# Reading a minibinder interface on the SP-beta YorD protein

A proline, unusual in a strand, lies among nonpolar side chains on our target, the bacteriophage SP-beta YorD domain-containing protein. The site extends from this patch across loops and onto helices.

Target sequence: MIQVYEYDENFILTKPVIIEPDEEGDYTIPKNCTTVQPPSFIKAMYHPSDKSWTEAATQEEKEELEKQIENGRVSSPVDLLKMQNAKLSFQVAAAEKENAQRRQREADTALLIAQLQKDITDLKEGK

Starting minibinder, 90 residues: SREQQNEILFFIELILESDDEEEMEAYFSAAKSIAYEVLDEEGLTEALNILDNIADYILPAISDPKKRQWLATNLFFPRRDLRIAGEKRQ

Co-folded model of the target and the binder:
């Protein structure tokens, strides 16, 4: 599969699109999409004639997005609590996963040792 | 840091297991907040590498096309935003 980039009727980037190959392994690129990856522009405008992107954002649009990015870095108190709860749950789950993996390795090693001991006994008895 | 990368991956796993878009948005918001911690503590390259690895290695392994597209869209714009925020920090 590949990622292509959709643009609107004004050639402004809207979203990435994941497309799958057909049964023959060929990709059909949708009409309003390009395989050319846009730079990190605020308002990326595609130019089909030279297959390039340019920045179309005004200075006012740039300043507004920069304010929204900064305001959104630390959200409301409810969002902070959700993050703290999920972070704690993650730490517990990671510790449980590590313990389970260690127990499985210990069980696998014990089984390997038991099989080797049986094989040695079988060789000594000619079986 | 390795712990922050693992925390982000944990939230991605929760997104993949959820069928509620509001939950998925909250989990991704948490992942974005951790990415901004990495930006502040370790720099732009380290923060972008975490999201790039999700896009390169986890996104293609998602079997549900709707989840895969949702995650592709939500990874794309925060990478732009991180770059803008990181480049303004001089």
């Amino acid at each position: 599969m590949i990622q292509v980039y959709e643009y609107d009727e004004n050639f402004i980037l809207t979203k990435p699109v994941i497309i799958e190959p057909d049964e023959e392994g060929d990709y059909t690129i949708p009409k309003n999409c390009t395989t050319v990856q846009p730079p990190s522009f605020i308002k990326a405008m595609y130019h089909p004639s030279d297959k390039s992107w340019t920045e179309a954002a005004t200075q006012e649009e740039k300043e507004e997005l920069e304010k929204q990015i900064e305001n959104g870095r630390v959200s409301s108190p409810v969002d902070l609590l959700k993050m703290q709860n999920a972070k704690l749950s993650f730490q517990v789950a990671a510790a449980e996963k590590e313990n389970a993996q260690r127990r499985q390795r210990e069980a696998d090693t014990a089984l390997l040792i038991a099989q080797l001991q049986k094989d040695i006994t079988d060789l000594k008895e000619g079986k | 840091s390795r712990e922050q990368q693992n925390e982000i991956l944990f939230f991605i796993e929760l997104i993949l297991e959820s069928d509620d878009e509001e939950e998925m948005e909250a989990y991704f918001s948490a992942a974005k907040s951790i990415a901004y911690e990495v930006l502040d503590e370790e720099g732009l390259t380290e923060a972008l590498n975490i999201l790039d690895n999700i896009a390169d290695y986890i996104l293609p392994a998602i079997s549900d096309p709707k989840k895969r597209q949702w995650l592709a869209t939500n990874l794309f714009f925060p990478r732009r935003d991180l770059r803008i925020a990181g480049e303004k920090r001089q």

The proline is target Pro16. Binder helix 4 runs across it, while binder helices 1 and 2 meet the target's helical region. Each candidate alters the template, meaning the best design so far, and is compared with it. All structures and outcomes here are predicted rather than measured, so real binding may differ.

## The strand patch and its neighboring loop

The first candidate changes binder glutamine 5 to lysine and arginine 83 to glutamine. Gln5 has no stable target contact, while Arg83 rests against target Ser40 and hydrogen-bonds to it. The pair is expected to help and becomes the template. Lys5 stays free and Gln83 touches Ser40 without the hydrogen bond, so the contacts do not explain the gain.

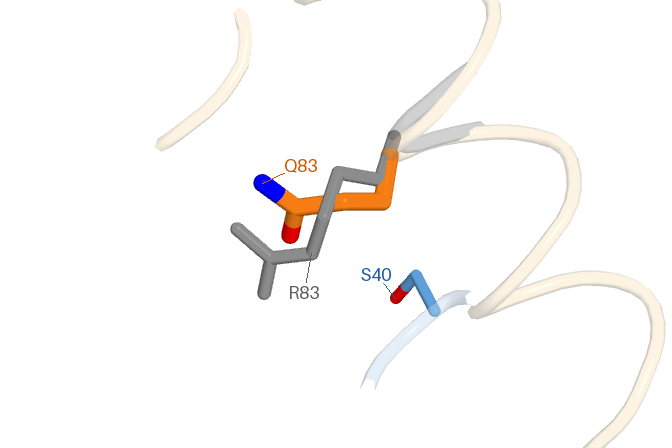
Binder arginine 83 to glutamine beside target Ser40, with the old side chain gray, the new one orange and the target blue. Dashes in these pictures mark polar contacts in a single prediction; only those that persist from model to model count as bonds in the text.

Next, binder serine 29 goes to alanine and glutamine 69 to phenylalanine. Ser29 has no regular partner, but Gln69 hydrogen-bonds to the backbone of target Pro16 and Ile18. This is expected to hurt. Ala29 grazes target Met83, Phe69 leans on Ile18, and several contacts elsewhere disappear. A likely cost is that a phenyl ring cannot replace the amide's hydrogen bonds.

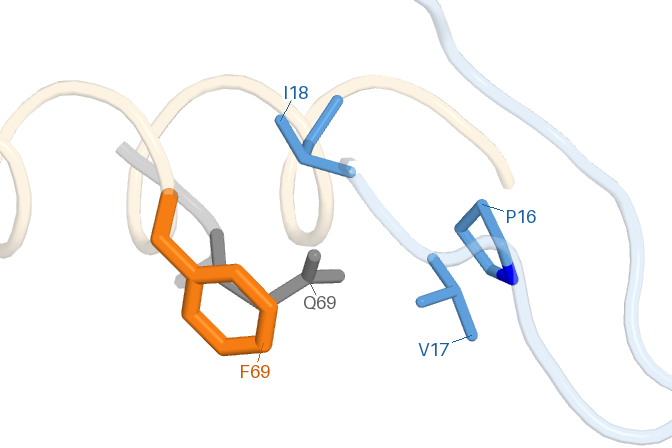
Binder glutamine 69 to phenylalanine, with target Pro16, Val17 and Ile18.

Now consider binder alanine 26 to glutamate, leucine 59 to phenylalanine and phenylalanine 77 to leucine. The first two brush target Lys82 and Met1, respectively, and Phe77 lies against target Lys15. Together they are expected to hurt badly. Glu26 gains a salt bridge to Lys82 and Phe59 remains peripheral, but Leu77 loses Lys15. Leucine may be too small to cover the lysine's hydrocarbon stem.

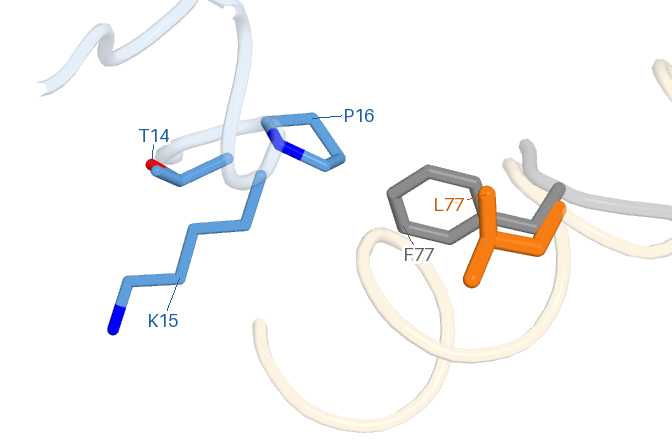
Binder phenylalanine 77 to leucine, with target Thr14, Lys15 and Pro16.

Another candidate changes binder alanine 72 to valine, glutamine 83 to tryptophan and lysine 88 to proline. The old residues meet target Ile18, Ser40 and Glu66, respectively, the last through a salt bridge. We expect this set to hurt considerably. Val72 adds target Pro16 and Trp83 keeps Ser40, but Pro88 gives up the salt bridge and may disturb its helix.

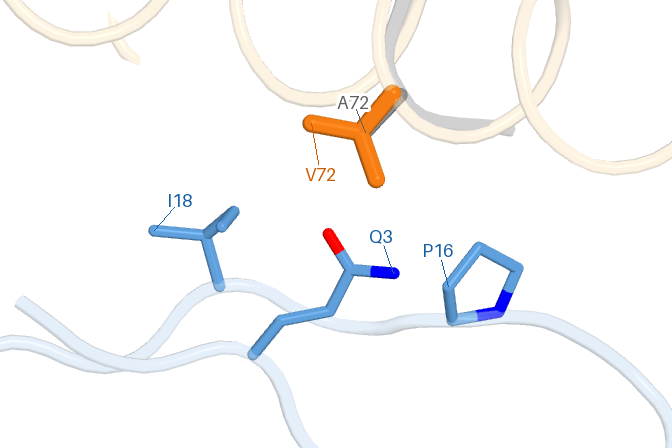
Binder alanine 72 to valine, with target Gln3, Pro16 and Ile18.

## The helical face and the aromatic contacts

Binder serine 33 to alanine comes with alanine 85 to glycine. Ser33 lightly touches target Ser75 and Met83, and Ala85 skims target Ile69 and Arg73. The changes are expected to hurt greatly, and the binder can no longer be placed reliably. Glycine may loosen helix 4, though such faint contacts explain little.

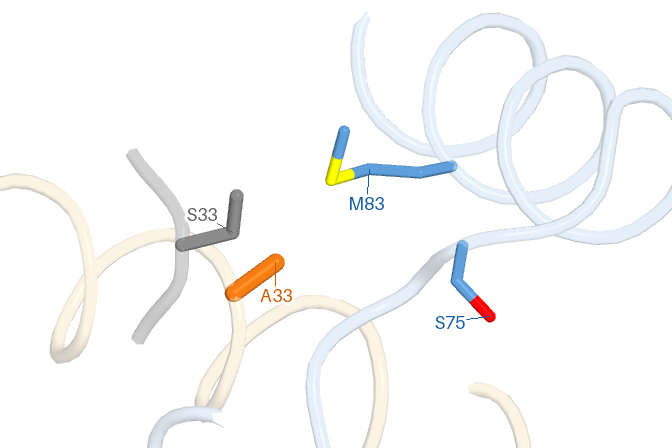
Binder serine 33 to alanine, with target Ser75 and Met83.

The next changes are binder phenylalanine 10 to asparagine, arginine 68 to tryptophan and phenylalanine 76 to isoleucine. On the target, Phe10 covers Ala86, Ser89 and Phe90, Arg68 touches Met1 and pairs with Glu20, and Phe76 nestles among Tyr5, Leu13, Pro16 and Pro38. The combination is expected to hurt severely. No trustworthy arrangement emerges, plausibly because aromatic packing and a salt bridge are removed together.

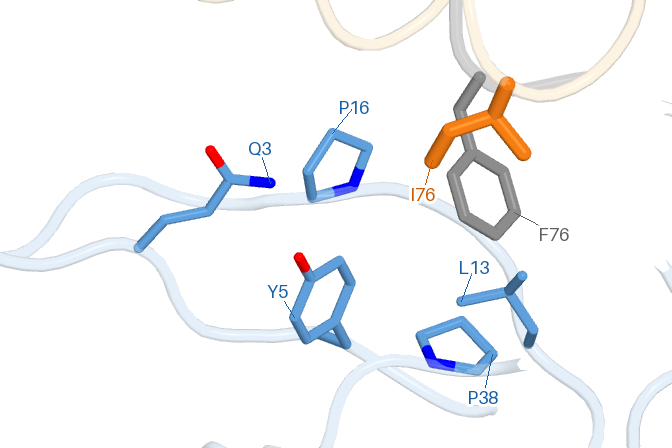
Binder phenylalanine 76 to isoleucine, with target Tyr5, Leu13, Pro16 and Pro38.

Binder aspartate 40 to histidine is paired with phenylalanine 77 to leucine. Asp40 forms a salt bridge with target Arg73, and Phe77 covers target Lys15. This pairing is expected to hurt. His40 touches and hydrogen-bonds to Arg73 without the charge pair, and Leu77 again loses Lys15. Either loss could be responsible.

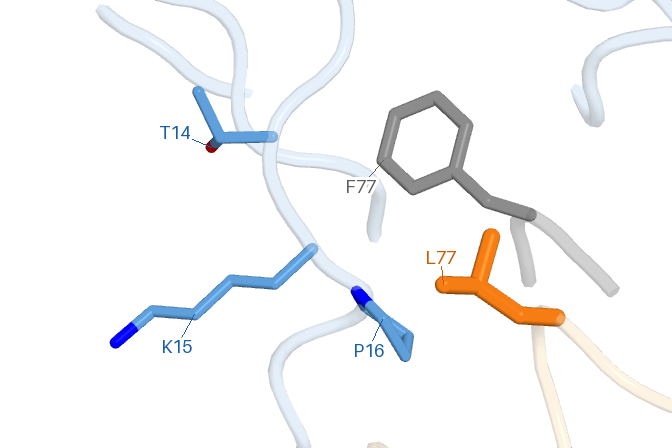
Binder phenylalanine 77 to leucine, beside target Thr14, Lys15 and Pro16.

Binder phenylalanine 76 to tyrosine adds a hydroxyl to the ring lying among target Tyr5, Leu13, Pro16 and Pro38. It is expected to make little difference, and the template keeps phenylalanine. Tyr76 retains all these partners except Pro38, suggesting that the patch accepts either ring.

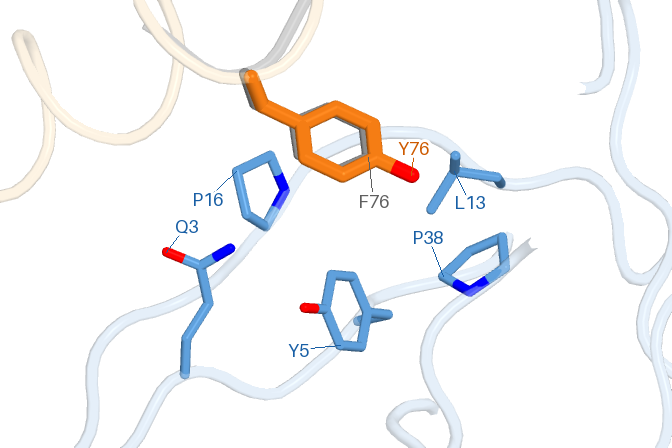
Binder phenylalanine 76 to tyrosine, with target Tyr5, Leu13, Pro16 and Pro38.

## Around target Lys82 and Met83

One candidate combines binder phenylalanine 10 to aspartate, serine 29 to tyrosine, alanine 30 to glutamate and aspartate 81 to methionine. Phe10 covers the target's Phe90 patch, Ser29 is free, Ala30 meets target Met83, and Asp81 meets target Ile69. These changes are expected to hurt substantially. The binder shifts: Tyr29 hydrogen-bonds to target Ser75 and joins Glu30 against Met83, Met81 reaches target Leu65, and Asp10 loses contact. A carboxylate probably suits the largely nonpolar Phe90 patch poorly.

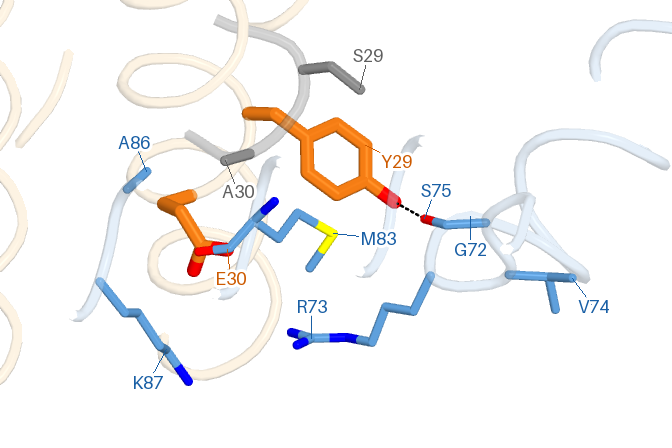
Binder serine 29 to tyrosine and alanine 30 to glutamate, with target residues including Ser75 and Met83.

Binder alanine 30 to proline alters only the residue resting on target Met83. The change is expected to help and enters the template. Pro30 touches both Met83 and target Lys82. Binder Phe11 and the Ala26 backbone also engage Lys82, while binder Ser29 hydrogen-bonds to target Asp79. The compact ring may seat this region more snugly.

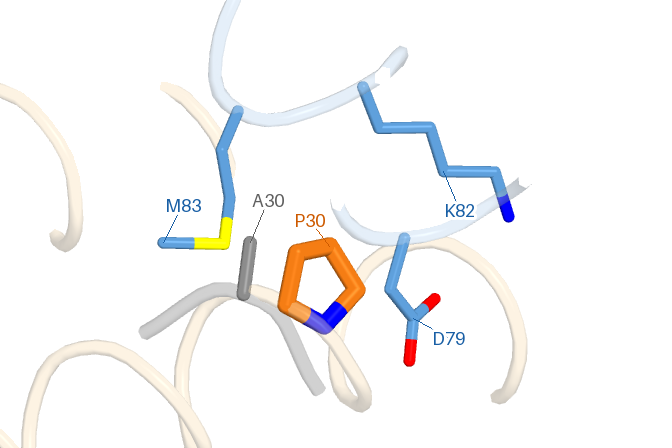
Binder alanine 30 to proline, with target Asp79, Lys82 and Met83.

Changing binder serine 29 to asparagine and proline 30 to valine replaces those partners of target Asp79, Lys82 and Met83. Here the changes are expected to hurt. Asn29 has no lasting contact, Val30 holds only Met83, and binder Phe11 and Ala26 release Lys82. Loss of that small network is a possible cause in this template.

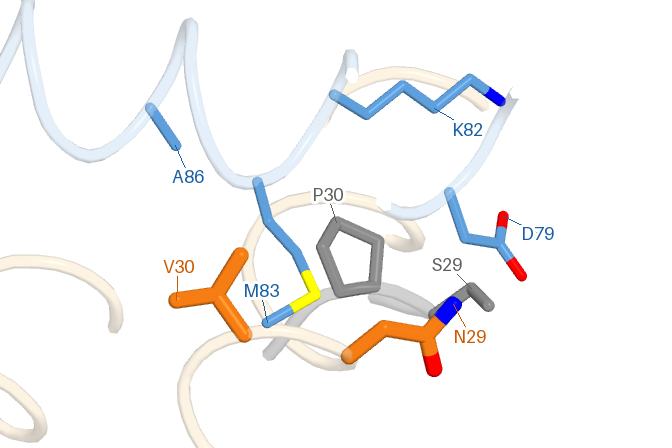
Binder proline 30 to valine and serine 29 to asparagine, with target Asp79, Lys82 and Met83.

## Along binder helix 4 and the rim

Next come binder phenylalanine 10 to glycine, aspartate 40 to glutamate, proline 60 to glutamate and alanine 72 to leucine. Their respective target partners are the Phe90 patch, Arg73, Met1 and Ile18. The set is expected to hurt a great deal. Glu40 keeps the salt bridge and Leu72 keeps Ile18, but Gly10 scarcely reaches Phe90 and Glu60 leaves Met1. Lost nonpolar packing is a likely cause.

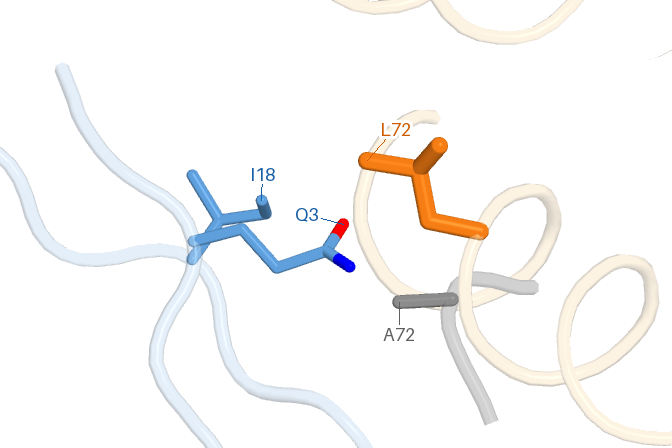
Binder alanine 72 to leucine, with target Gln3 and Ile18.

Binder glycine 86 to phenylalanine enlarges a residue with no consistent target partner. On its own, this is expected to hurt. Phe86 finds no partner either, while binder Phe10 loses target Ala86 and binder Phe11 and Ala26 lose target Lys82. The effect appears indirect.

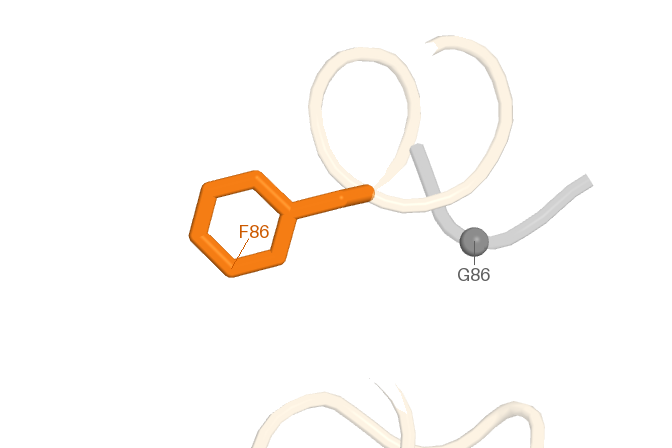
Binder glycine 86 to phenylalanine, with no target residue near enough to draw.

Now binder glutamine 4 goes to arginine, glutamate 42 to glutamine and threonine 73 to glutamate. Of these, only Thr73 touches the target, faintly, at Pro16. We expect the trio to help, and it is carried forward. Glu73 lies against target Lys15 and Pro16, Gln42 stays free, and Arg4 approaches the similarly charged target Lys87. Glutamate's reach and negative charge may suit Lys15, although its contribution is not isolated.

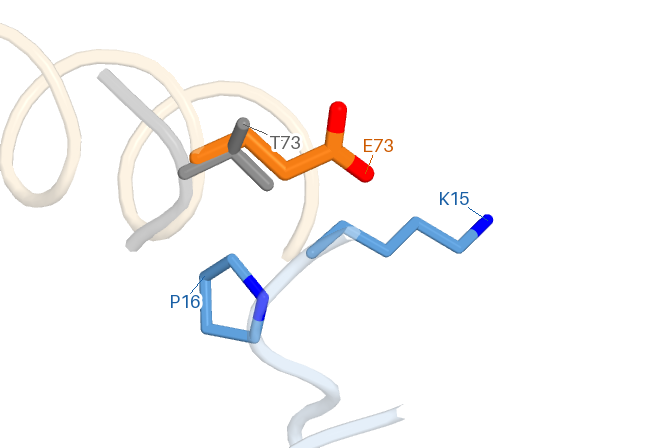
Binder threonine 73 to glutamate, with target Lys15 and Pro16.

A further candidate joins binder serine 29 to asparagine, proline 30 to valine, proline 78 to leucine and glycine 86 to phenylalanine. Ser29 hydrogen-bonds to target Asp79, Pro30 now touches target Asp79 and Lys82, and the others lack stable partners. This combination is expected to help and becomes the template. Among the new residues only Val30 holds a contact, with target Met83, while binder Lys88 gains packing against target Glu66. Three of these changes appeared in losing candidates, so context matters. Removing Pro78 might steady helix 4, but the contacts do not settle the reason.

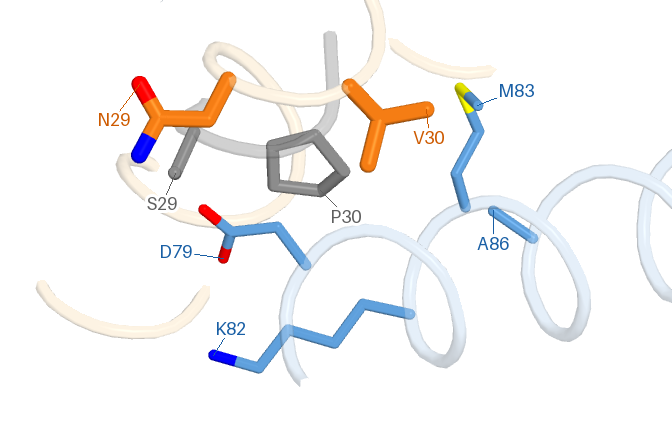
Binder proline 30 to valine and serine 29 to asparagine, beside target Asp79, Lys82 and Met83.

Binder phenylalanine 77 to asparagine replaces the ring against target Lys15 with a short amide. This single change is expected to hurt sharply. Asn77 loses Lys15, and binder Arg80 loses its hydrogen bond to the backbone of target Ile42, though binder Glu37 gains a salt bridge with target Lys87. As with leucine, the likely problem is the missing broad ring.

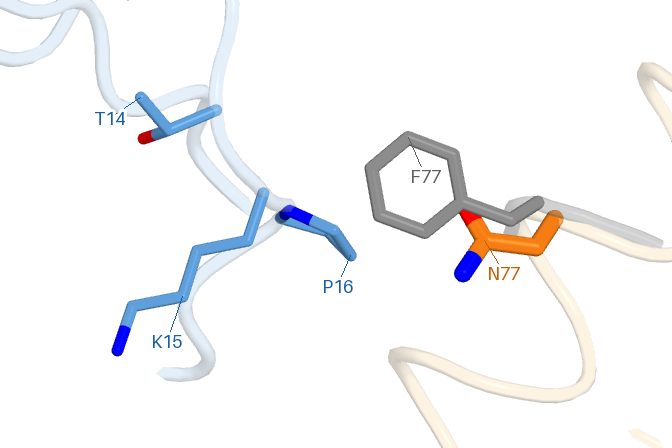
Binder phenylalanine 77 to asparagine, with target Thr14, Lys15 and Pro16.

## The whole interface

The best design carries binder Arg4, Lys5, Asn29, Val30, Gln42, Glu73, Leu78, Gln83 and Phe86. Together these changes are expected to help greatly relative to the start, and the interface is predicted with confidence.

Final sequence: SRERKNEILFFIELILESDDEEEMEAYFNVAKSIAYEVLDEQGLTEALNILDNIADYILPAISDPKKRQWLAENLFFLRRDLQIAFEKRQ

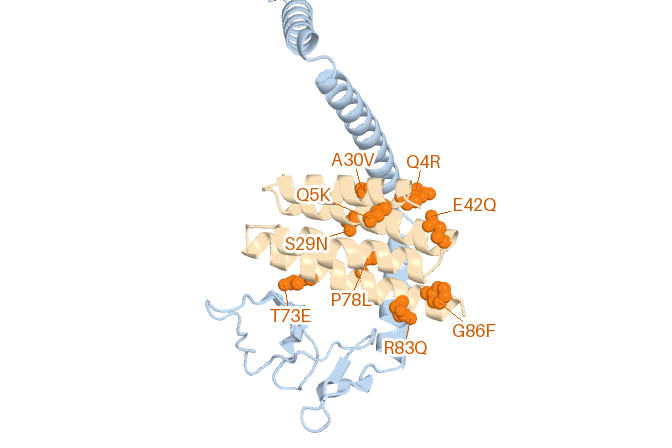
The final complex, with the target pale blue, the binder pale orange and side chains that differ from the start as orange spheres.

The predictions favor aromatic side chains on the binder: phenylalanine 77 against target Lys15, phenylalanine or tyrosine 76 beside target Pro16, and phenylalanine 10 against target Phe90. The evidence is most direct at 77, whereas position 10 changes only alongside others.

Around these, the favored designs keep binder Gln69 and Arg80 hydrogen-bonded to the target backbone, and binder Glu73 beside target Lys15. Binder Asp40, Arg68 and Lys88 supply opposite charges for target Arg73, Glu20 and Glu66, respectively. Near target Met83, binder position 30 suits a compact nonpolar residue, proline or valine depending on context.

The predictions argue against swapping the aromatic rings for smaller or charged side chains and, more tentatively, against giving up salt bridges or introducing glycine or proline late in helix 4.